The target is a YCII-related domain-containing protein from Micrococcales: MHAVLEYTYADDYLETRGKYRSDHLKAGWEAVERGELLLGGAVGDGPFTGLLIFTGENALEAAKAFAAADPYVTGGVVNSWTARPWTTVLGEEAAAPVRP

The starting binder is a nanobody: EVQLLESGGGLVQPGGSLRLSCAASGFTISNDLMSWVRQAPGKGPEWVSGIFTKSGRIYYARSVKGRFTISRDNSKNTLYLQMNSLRAEDTAVYYCARIASTDEPVKTGGGFHYRGQGTLVTVSS

Co-folded model of the target and the binder:
Amino acid sequence: MHAVLEYTYADDYLETRGKYRSDHLKAGWEAVERGELLLGGAVGDGPFTGLLIFTGENALEAAKAFAAADPYVTGGVVNSWTARPWTTVLGEEAAAPVRP
Amino acid sequence: EVQLLESGGGLVQPGGSLRLSCAASGFTISNDLMSWVRQAPGKGPEWVSGIFTKSGRIYYARSVKGRFTISRDNSKNTLYLQMNSLRAEDTAVYYCARIASTDEPVKTGGGFHYRGQGTLVTVSS
Repeated sequence: MHAVLEYTYADDYLETRGKYRSDHLKAGWEAVERGELLLGGAVGDGPFTGLLIFTGENALEAAKAFAAADPYVTGGVVNSWTARPWTTVLGEEAAAPVRP
Repeated sequence: EVQLLESGGGLVQPGGSLRLSCAASGFTISNDLMSWVRQAPGKGPEWVSGIFTKSGRIYYARSVKGRFTISRDNSKNTLYLQMNSLRAEDTAVYYCARIASTDEPVKTGGGFHYRGQGTLVTVSS
């Protein structure tokens, strides 16, 4: 299954993220190594939001646990976050493929 | 009104154990992500462990895995953290934190999740 984690950054995130960015990236790559995180990054070209795509049997809970533990969240770079299930029906990696 | 009250902290020698409690009121801990977060003097907050109270799924930070055990007692509306093999670097104020199980945005307020006042754990010889 898949889940979508979205971040809305605080107004001053460009100033504050530097303290936390290395640890944030470390947490992300650890989640990739565990097979939980597929892709993560910044959306837009300014202002930015965060988007992280989770996979696995417990993708939604993994996304929520990631956000709860994320230095960006605990350190205040992230103003709010949402984690939602994502029913994927198209693409080679779709969890519930649907053909025409 | 949602309230969280941490207790059970104290002074303990390295290698010792403590059990922290978090009494919750204003909500039932039956459908939430409940967490322990700690903050050492002069450092930022560090997430320690979490439990999804409906599914029972548990997550630990790498630094505490194998030494700490999170649990809950839904009949007492209480979250616990059993801390074994304590080290000096575990010295911190420990907070419990709640994230309700909802699709709505979780607001951080530019900082911490919702949390109690904390309980101090000091690990020293």

Residues are numbered sequentially along each chain, not by an antibody scheme. The site has a helical part, where the binder's CDR1, CDR2 and framework meet target Glu61, Lys64, Ala65 and Ala68, and a strand, where CDR3 pairs with the backbone of target Asn79 and Trp81. All structures and effects on binding are computed from models of the interface, not measured.

Each variant is compared with its parent sequence, the best design so far. Mutations are always in the binder.

## Variant 1

R57Y, Y59P and S101A replace an arginine salt-bridged to target Glu61, a tyrosine against target Ala65 and a serine grazing target Lys64. This variant is predicted to be a far weaker binder than the parent sequence. No reliable complex emerges. Proline, which lacks a backbone NH, may distort the CDR2 strand.

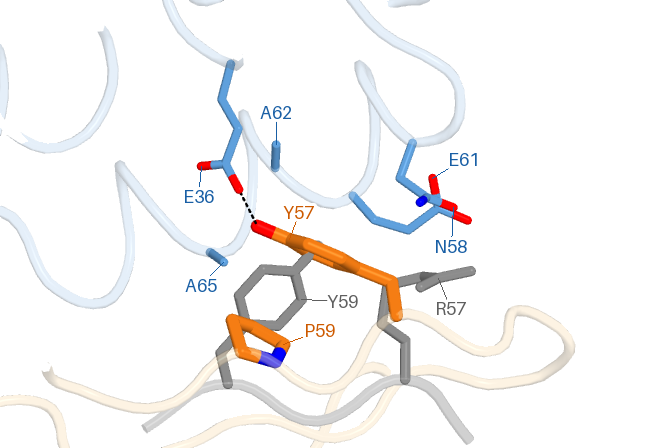
R57Y and Y59P near target Asn58, Glu61 and Ala65, with old side chains gray, new ones orange and target residues blue. Here and below, any dashes link polar atoms that lie close in one sampled model; the text counts only contacts that most of the models share.

## Variant 2

L33F changes a leucine against target Lys64, R57L removes the salt bridge to target Glu61, and H113S alters a residue with no stable contact. Predicted binding is stronger, and this becomes the parent sequence. Binder Phe33 covers target Lys64 and Ala65, while binder Leu57 still lies against target Asn58 and Glu61. Broader nonpolar packing plausibly outweighs the lost polar bonds.

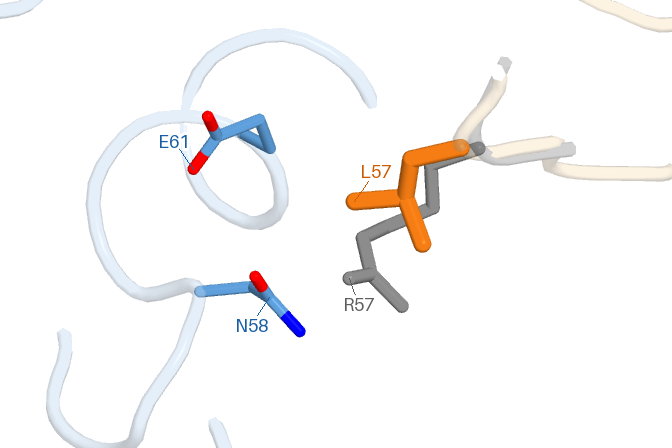
R57L beside target Asn58 and Glu61.

## Variant 3

L57Y and I99L replace the leucine against target Asn58 and Glu61 and an isoleucine against target Trp81. Next to the parent sequence, this variant is expected to bind much worse. Binder Tyr57 hydrogen-bonds to target Asn58 and binder Leu99 keeps its partner, but binder Phe33 loses target Lys64. Either new shape could be disturbing the neighboring packing.

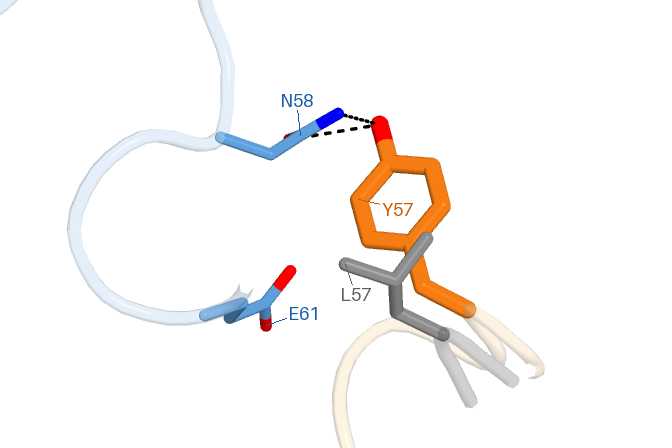
L57Y beside target Asn58 and Glu61.

## Variant 4

F33L removes the ring on target Lys64 and Ala65, T102V changes a threonine grazing that lysine, and P105L replaces a proline against target Thr82. Affinity is estimated to be lower than the parent's. Binder Leu105 adds contact with target Ser80, but binder Leu33 falls short of target Ala65. Reduced helix coverage or a more flexible CDR3 may be responsible.

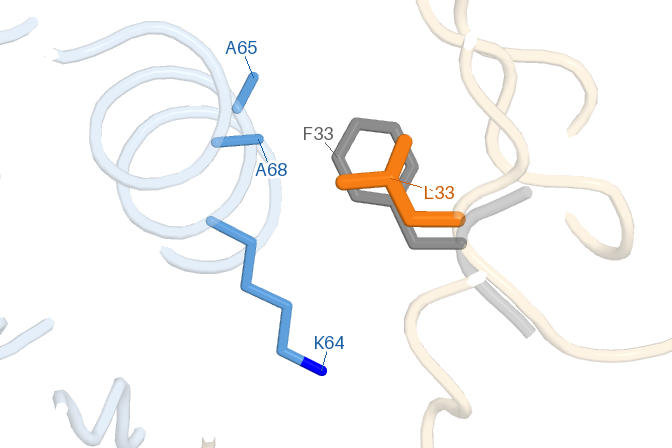
F33L with target Lys64, Ala65 and Ala68.

## Variant 5

F33T and L57N put small polar groups where hydrophobic ones meet target Glu61, Lys64 and Ala65, while G110E replaces a glycine with no steady partner. In silico, affinity declines sharply. The binder cannot be placed with confidence, perhaps because two nonpolar contacts are stripped away at once.

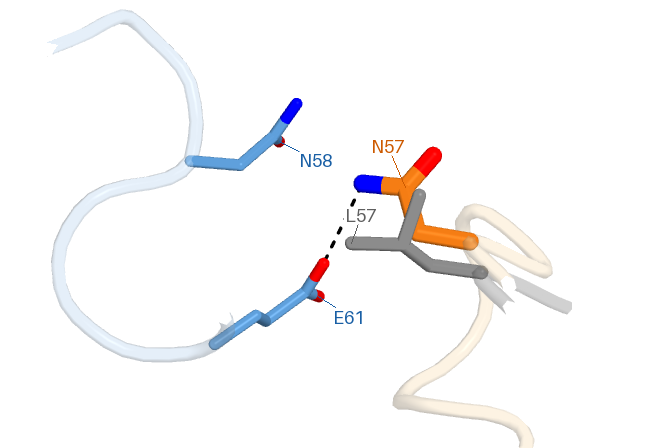
L57N beside target Asn58 and Glu61.

## Variant 6

I99K, T102W and T108K replace the isoleucine on target Trp81 and two threonines that, in this parent, only brush target Lys64 and the target strand, respectively. Modelled binding is much weaker, and no dependable pose results. A likely cost is forcing charged lysines into places where they must shed water.

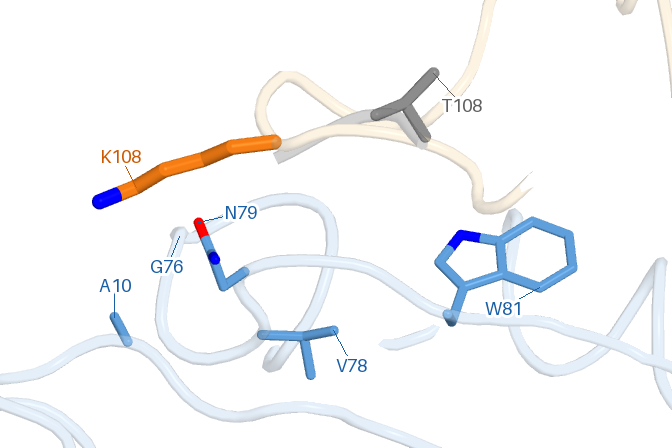
T108K near target Val78, Asn79 and Trp81.

## Variant 7

T102W and K107N alter residues lightly touching target Lys64 and Ser80, respectively, and G110S alters one with no stable contact. Next to the parent sequence, this variant is predicted to bind worse. Binder Trp102 and Ser110 find no steady partner, and binder Asn107 only skims the strand. These small contact changes do not explain the loss.

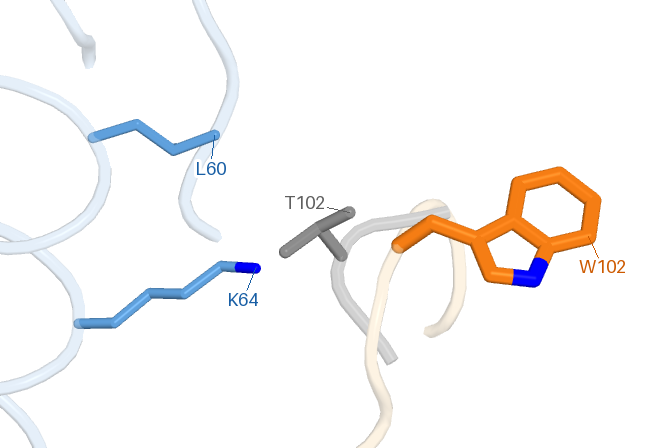
T102W near target Leu60 and Lys64.

## Variant 8

A100K and D103Y change two CDR3 residues that make no lasting target contact. Affinity is estimated to be higher than the parent's, and both mutations are carried forward. Binder Tyr103 rests against target Arg84 and Pro85, whereas binder Lys100 merely grazes target Lys64. An aromatic ring suits the flat surfaces of arginine and proline, so the added patch is a plausible cause, though neither mutation is tested alone.

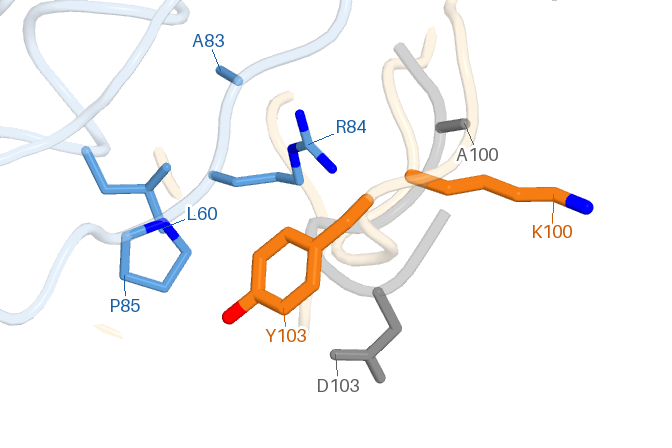
D103Y and A100K with target Ala83, Arg84 and Pro85.

## Variant 9

F33L again removes the ring on target Lys64 and Ala65, now with K107T, at a light contact with target Asn79 and Ser80, and F112Y, at a position without a steady partner. In silico, affinity declines. Binder Tyr112 gains a hydrogen bond to the backbone of target Ala68, yet binder Leu33 loses target Ala65. The parallel with variant 4 suggests that the ring matters.

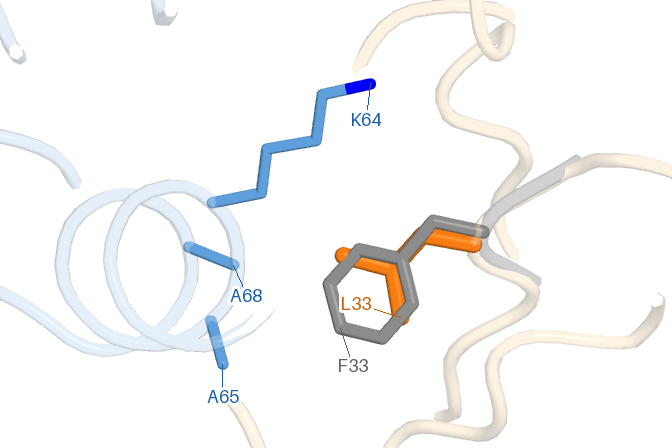
F33L with target Lys64, Ala65 and Ala68.

## Variant 10

T108G removes a side chain that touches target Val73 and hydrogen-bonds to the backbone of target Val78 and Asn79. G109P and S113H change residues without stable contacts. Computed binding is stronger, making this the parent sequence. Binder Gly108 keeps the backbone-to-backbone bond with target Asn79, and binder Lys107 settles against target Ser80. The glycine-proline pair may favor a turn that fits the strand, although the contacts alone do not account for the gain.

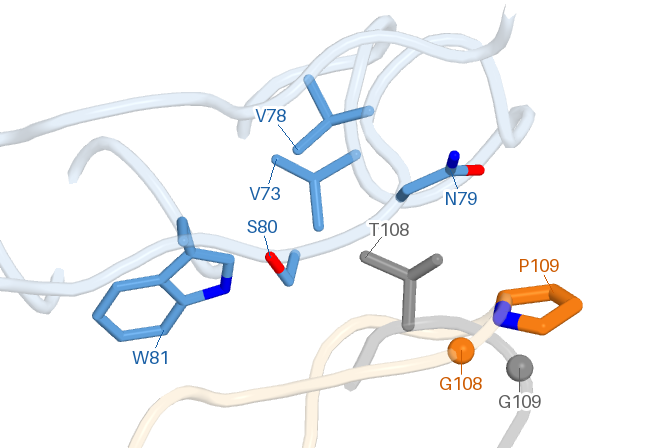
T108G and G109P near target Val73, Asn79 and Ser80.

## Variant 11

K100W and P105E replace the lysine grazing target Lys64 and the proline on target Thr82. This variant is predicted to be a much weaker binder than the parent sequence. Binder Trp100 remains peripheral, while binder Glu105 keeps the threonine contact and hydrogen-bonds to target Ser80. The cost may lie in losing proline's rigidity or partly burying a charge.

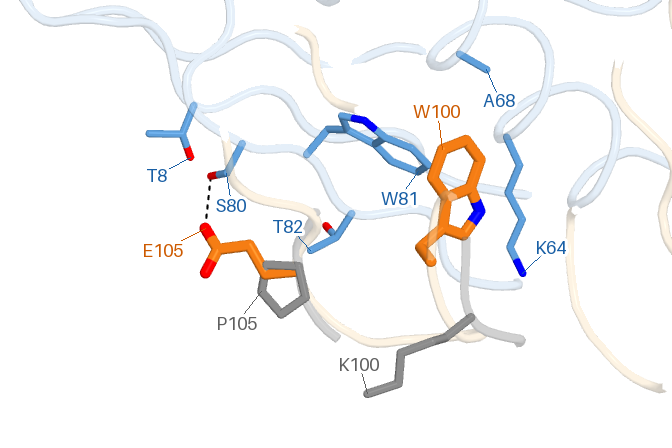
P105E and K100W with target Lys64, Ser80 and Thr82.

## Variant 12

V106W replaces a valine that both packs and pairs its backbone with target Trp81. G110Y changes a glycine skimming target Val73 and Thr74, and F112Y a ring now resting on target Ala68. Predicted binding is far weaker. Binder Trp106 loses both interactions, and binder Tyr103 leaves target Arg84 and Pro85 for target Trp81. The added bulk probably pushes CDR3 out of alignment.

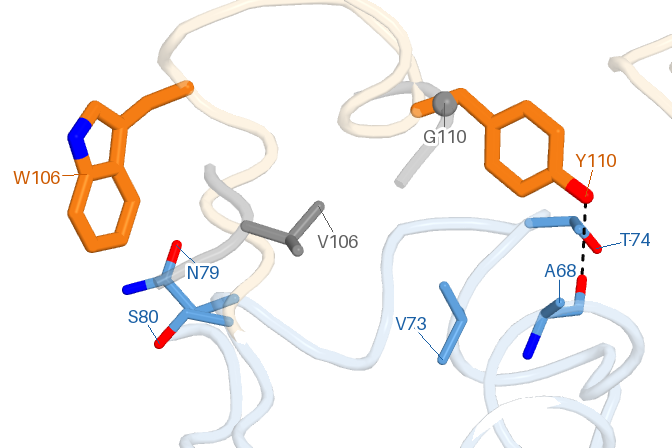
V106W and G110Y near target Val73, Thr74 and Asn79, with the old binder laid onto the new pose.

## Variant 13

Y103F removes the hydroxyl from the ring on target Arg84 and Pro85, and V106P replaces the valine paired with target Trp81. Next to the parent sequence, this variant is expected to bind far worse. Both positions keep their packing, but the backbone hydrogen bond disappears. Proline's inability to donate that bond is the likely explanation.

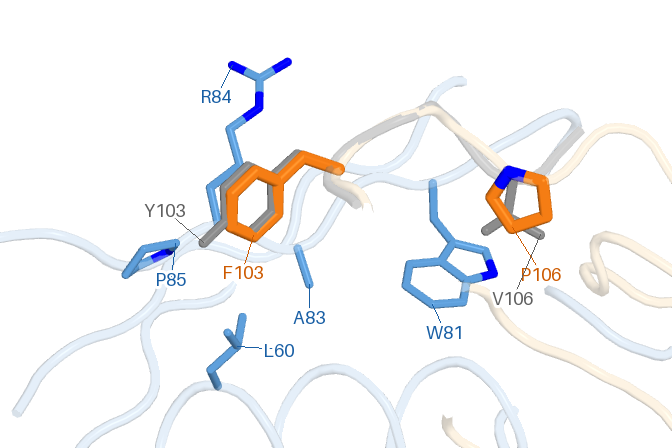
Y103F and V106P with target Trp81, Arg84 and Pro85.

## Variant 14

F33Y, K107R and G108H alter the ring on target Lys64 and Ala65, the lysine on target Ser80 and the glycine bonded to target Asn79. Affinity is estimated to be close to that of the parent sequence, which is retained. Binder Tyr33 covers target Ala65 and Ala68, and binder Arg107 keeps its partner. Binder His108 loses the backbone bond, perhaps offset by new hydrogen bonds from CDR2 to target Glu36 and Glu61.

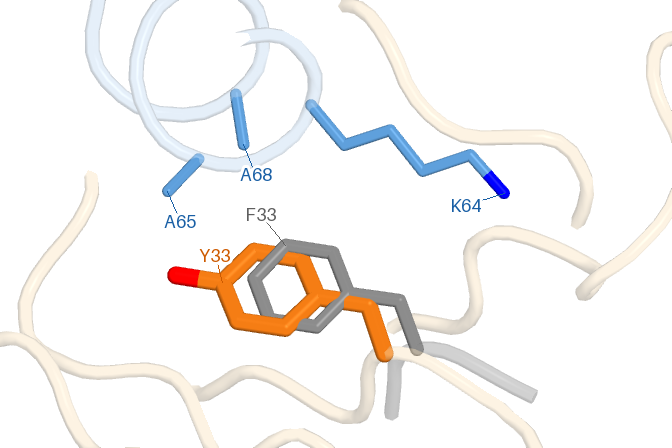
F33Y with target Lys64, Ala65 and Ala68.

## Variant 15

F52M, Y59W and Y103E replace three rings, which lie against target Glu61 and Lys64, target Ala65, and target Arg84 and Pro85, respectively. In silico, affinity falls steeply. Binder Met52 keeps its partners and binder Trp59 gains others, but binder Glu103 loses target Pro85, and binder Arg62 sits close to target Lys26. Lost aromatic packing and repulsion between these positive charges may both contribute.

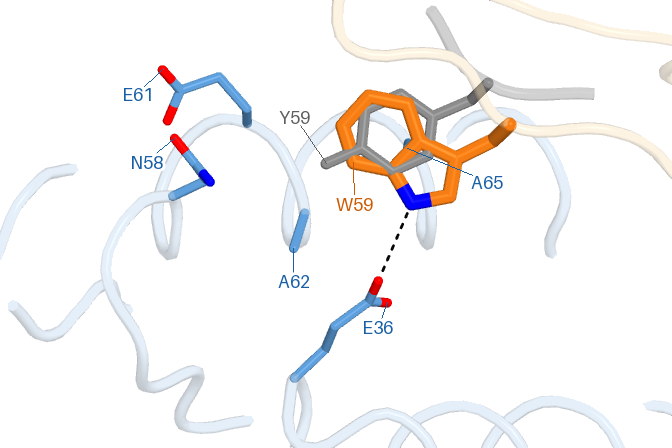
Y59W near target Glu36, Glu61, Ala62 and Ala65.

## Variant 16

I99F, Y103L and G108A change the isoleucine on target Trp81, the tyrosine on target Arg84 and Pro85, and the glycine bonded to target Asn79. This variant is modelled as a weaker binder than the parent sequence. All three positions keep their partners. Binder Phe99 also reaches target Ala68, which binder Phe112 loses, and binder Lys107 slips off target Ser80, suggesting a crowded loop.

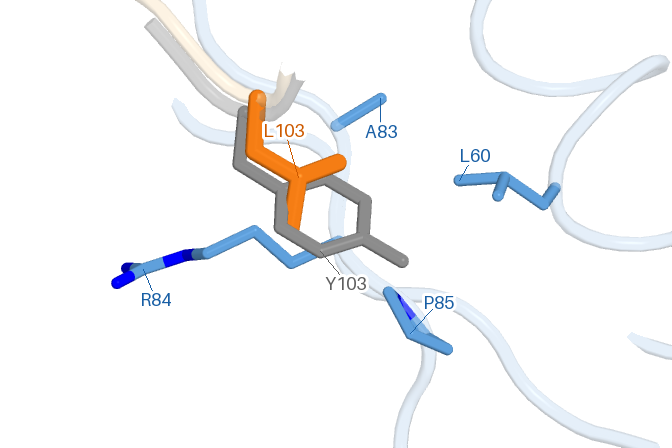
Y103L beside target Arg84 and Pro85.

## Variant 17

K100F replaces the lysine brushing target Lys64, and V106P again replaces the valine paired with target Trp81. Predicted binding is weaker. The binder shifts, its Pro106 makes no steady contact, and CDR3 loses its packing against target Ser80, Thr82 and Pro85. This fits a role for the valine in anchoring the loop.

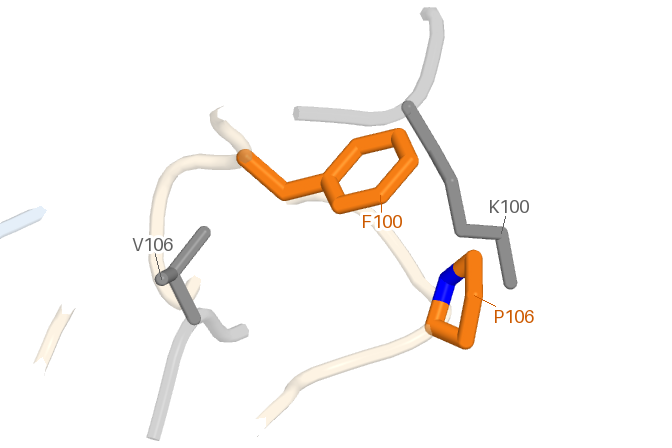
V106P and K100F, with the old binder laid onto the new pose and no target residue close enough to draw.

## Variant 18

F33N and P105E put polar residues in place of the ring on target Lys64 and Ala65 and the proline on target Thr82. Next to the parent sequence, this variant is predicted to bind much worse. No trustworthy pose is found, possibly because the helix and strand contacts weaken together.

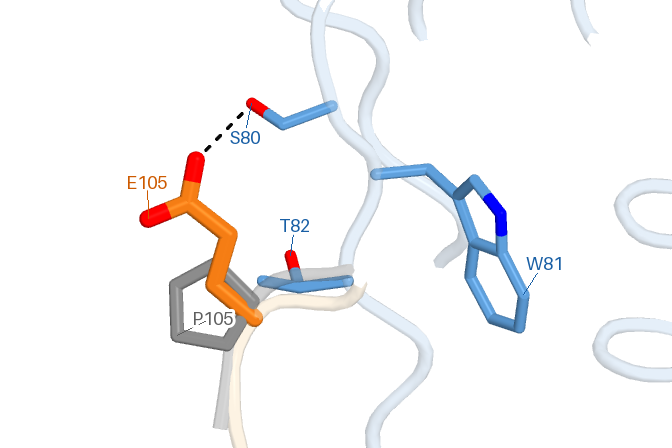
P105E near target Ser80, Trp81 and Thr82.

## What the target favors

The best design is variant 10, predicted to bind far better than the start. It carries L33F, R57L, A100K, D103Y, T108G and G109P, with binder His113 restored.

Its sequence is: EVQLLESGGGLVQPGGSLRLSCAASGFTISNDFMSWVRQAPGKGPEWVSGIFTKSGLIYYARSVKGRFTISRDNSKNTLYLQMNSLRAEDTAVYYCARIKSTYEPVKGPGGFHYRGQGTLVTVSS

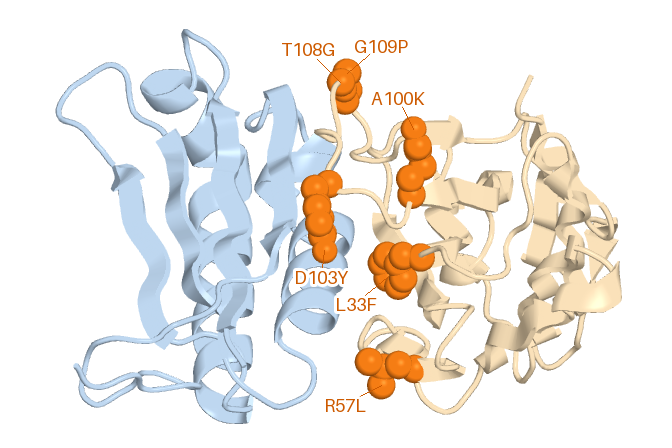
The final complex, with the target pale blue, the binder pale orange and side chains that differ from the start as orange spheres.

Because the mutations come in groups, preferences at single positions are inferences. Against the target helix, the predictions favor an aromatic ring at binder position 33 and leucine at 57, supported by binder Trp47, Phe52, Tyr59 and Phe112. Binder Arg62 adds a salt bridge to target Glu30.

Along the strand, they favor backbone pairing of binder Val106 with target Trp81 and, less strictly, of binder Gly108 with target Asn79. Compact nonpolar side chains, binder Ile99 and Pro105, suit target Trp81 and Thr82, and a tyrosine at binder position 103 extends the interface to target Arg84 and Pro85.

In the binder, the predictions argue against smaller side chains at 33, tyrosine or asparagine at 57, proline at 59 or 106, a bulky ring at 106, and charges at 99, 103 or 105. Extra hydrogen bonds count for little when they come at the expense of this packing or the backbone pairing with target Trp81.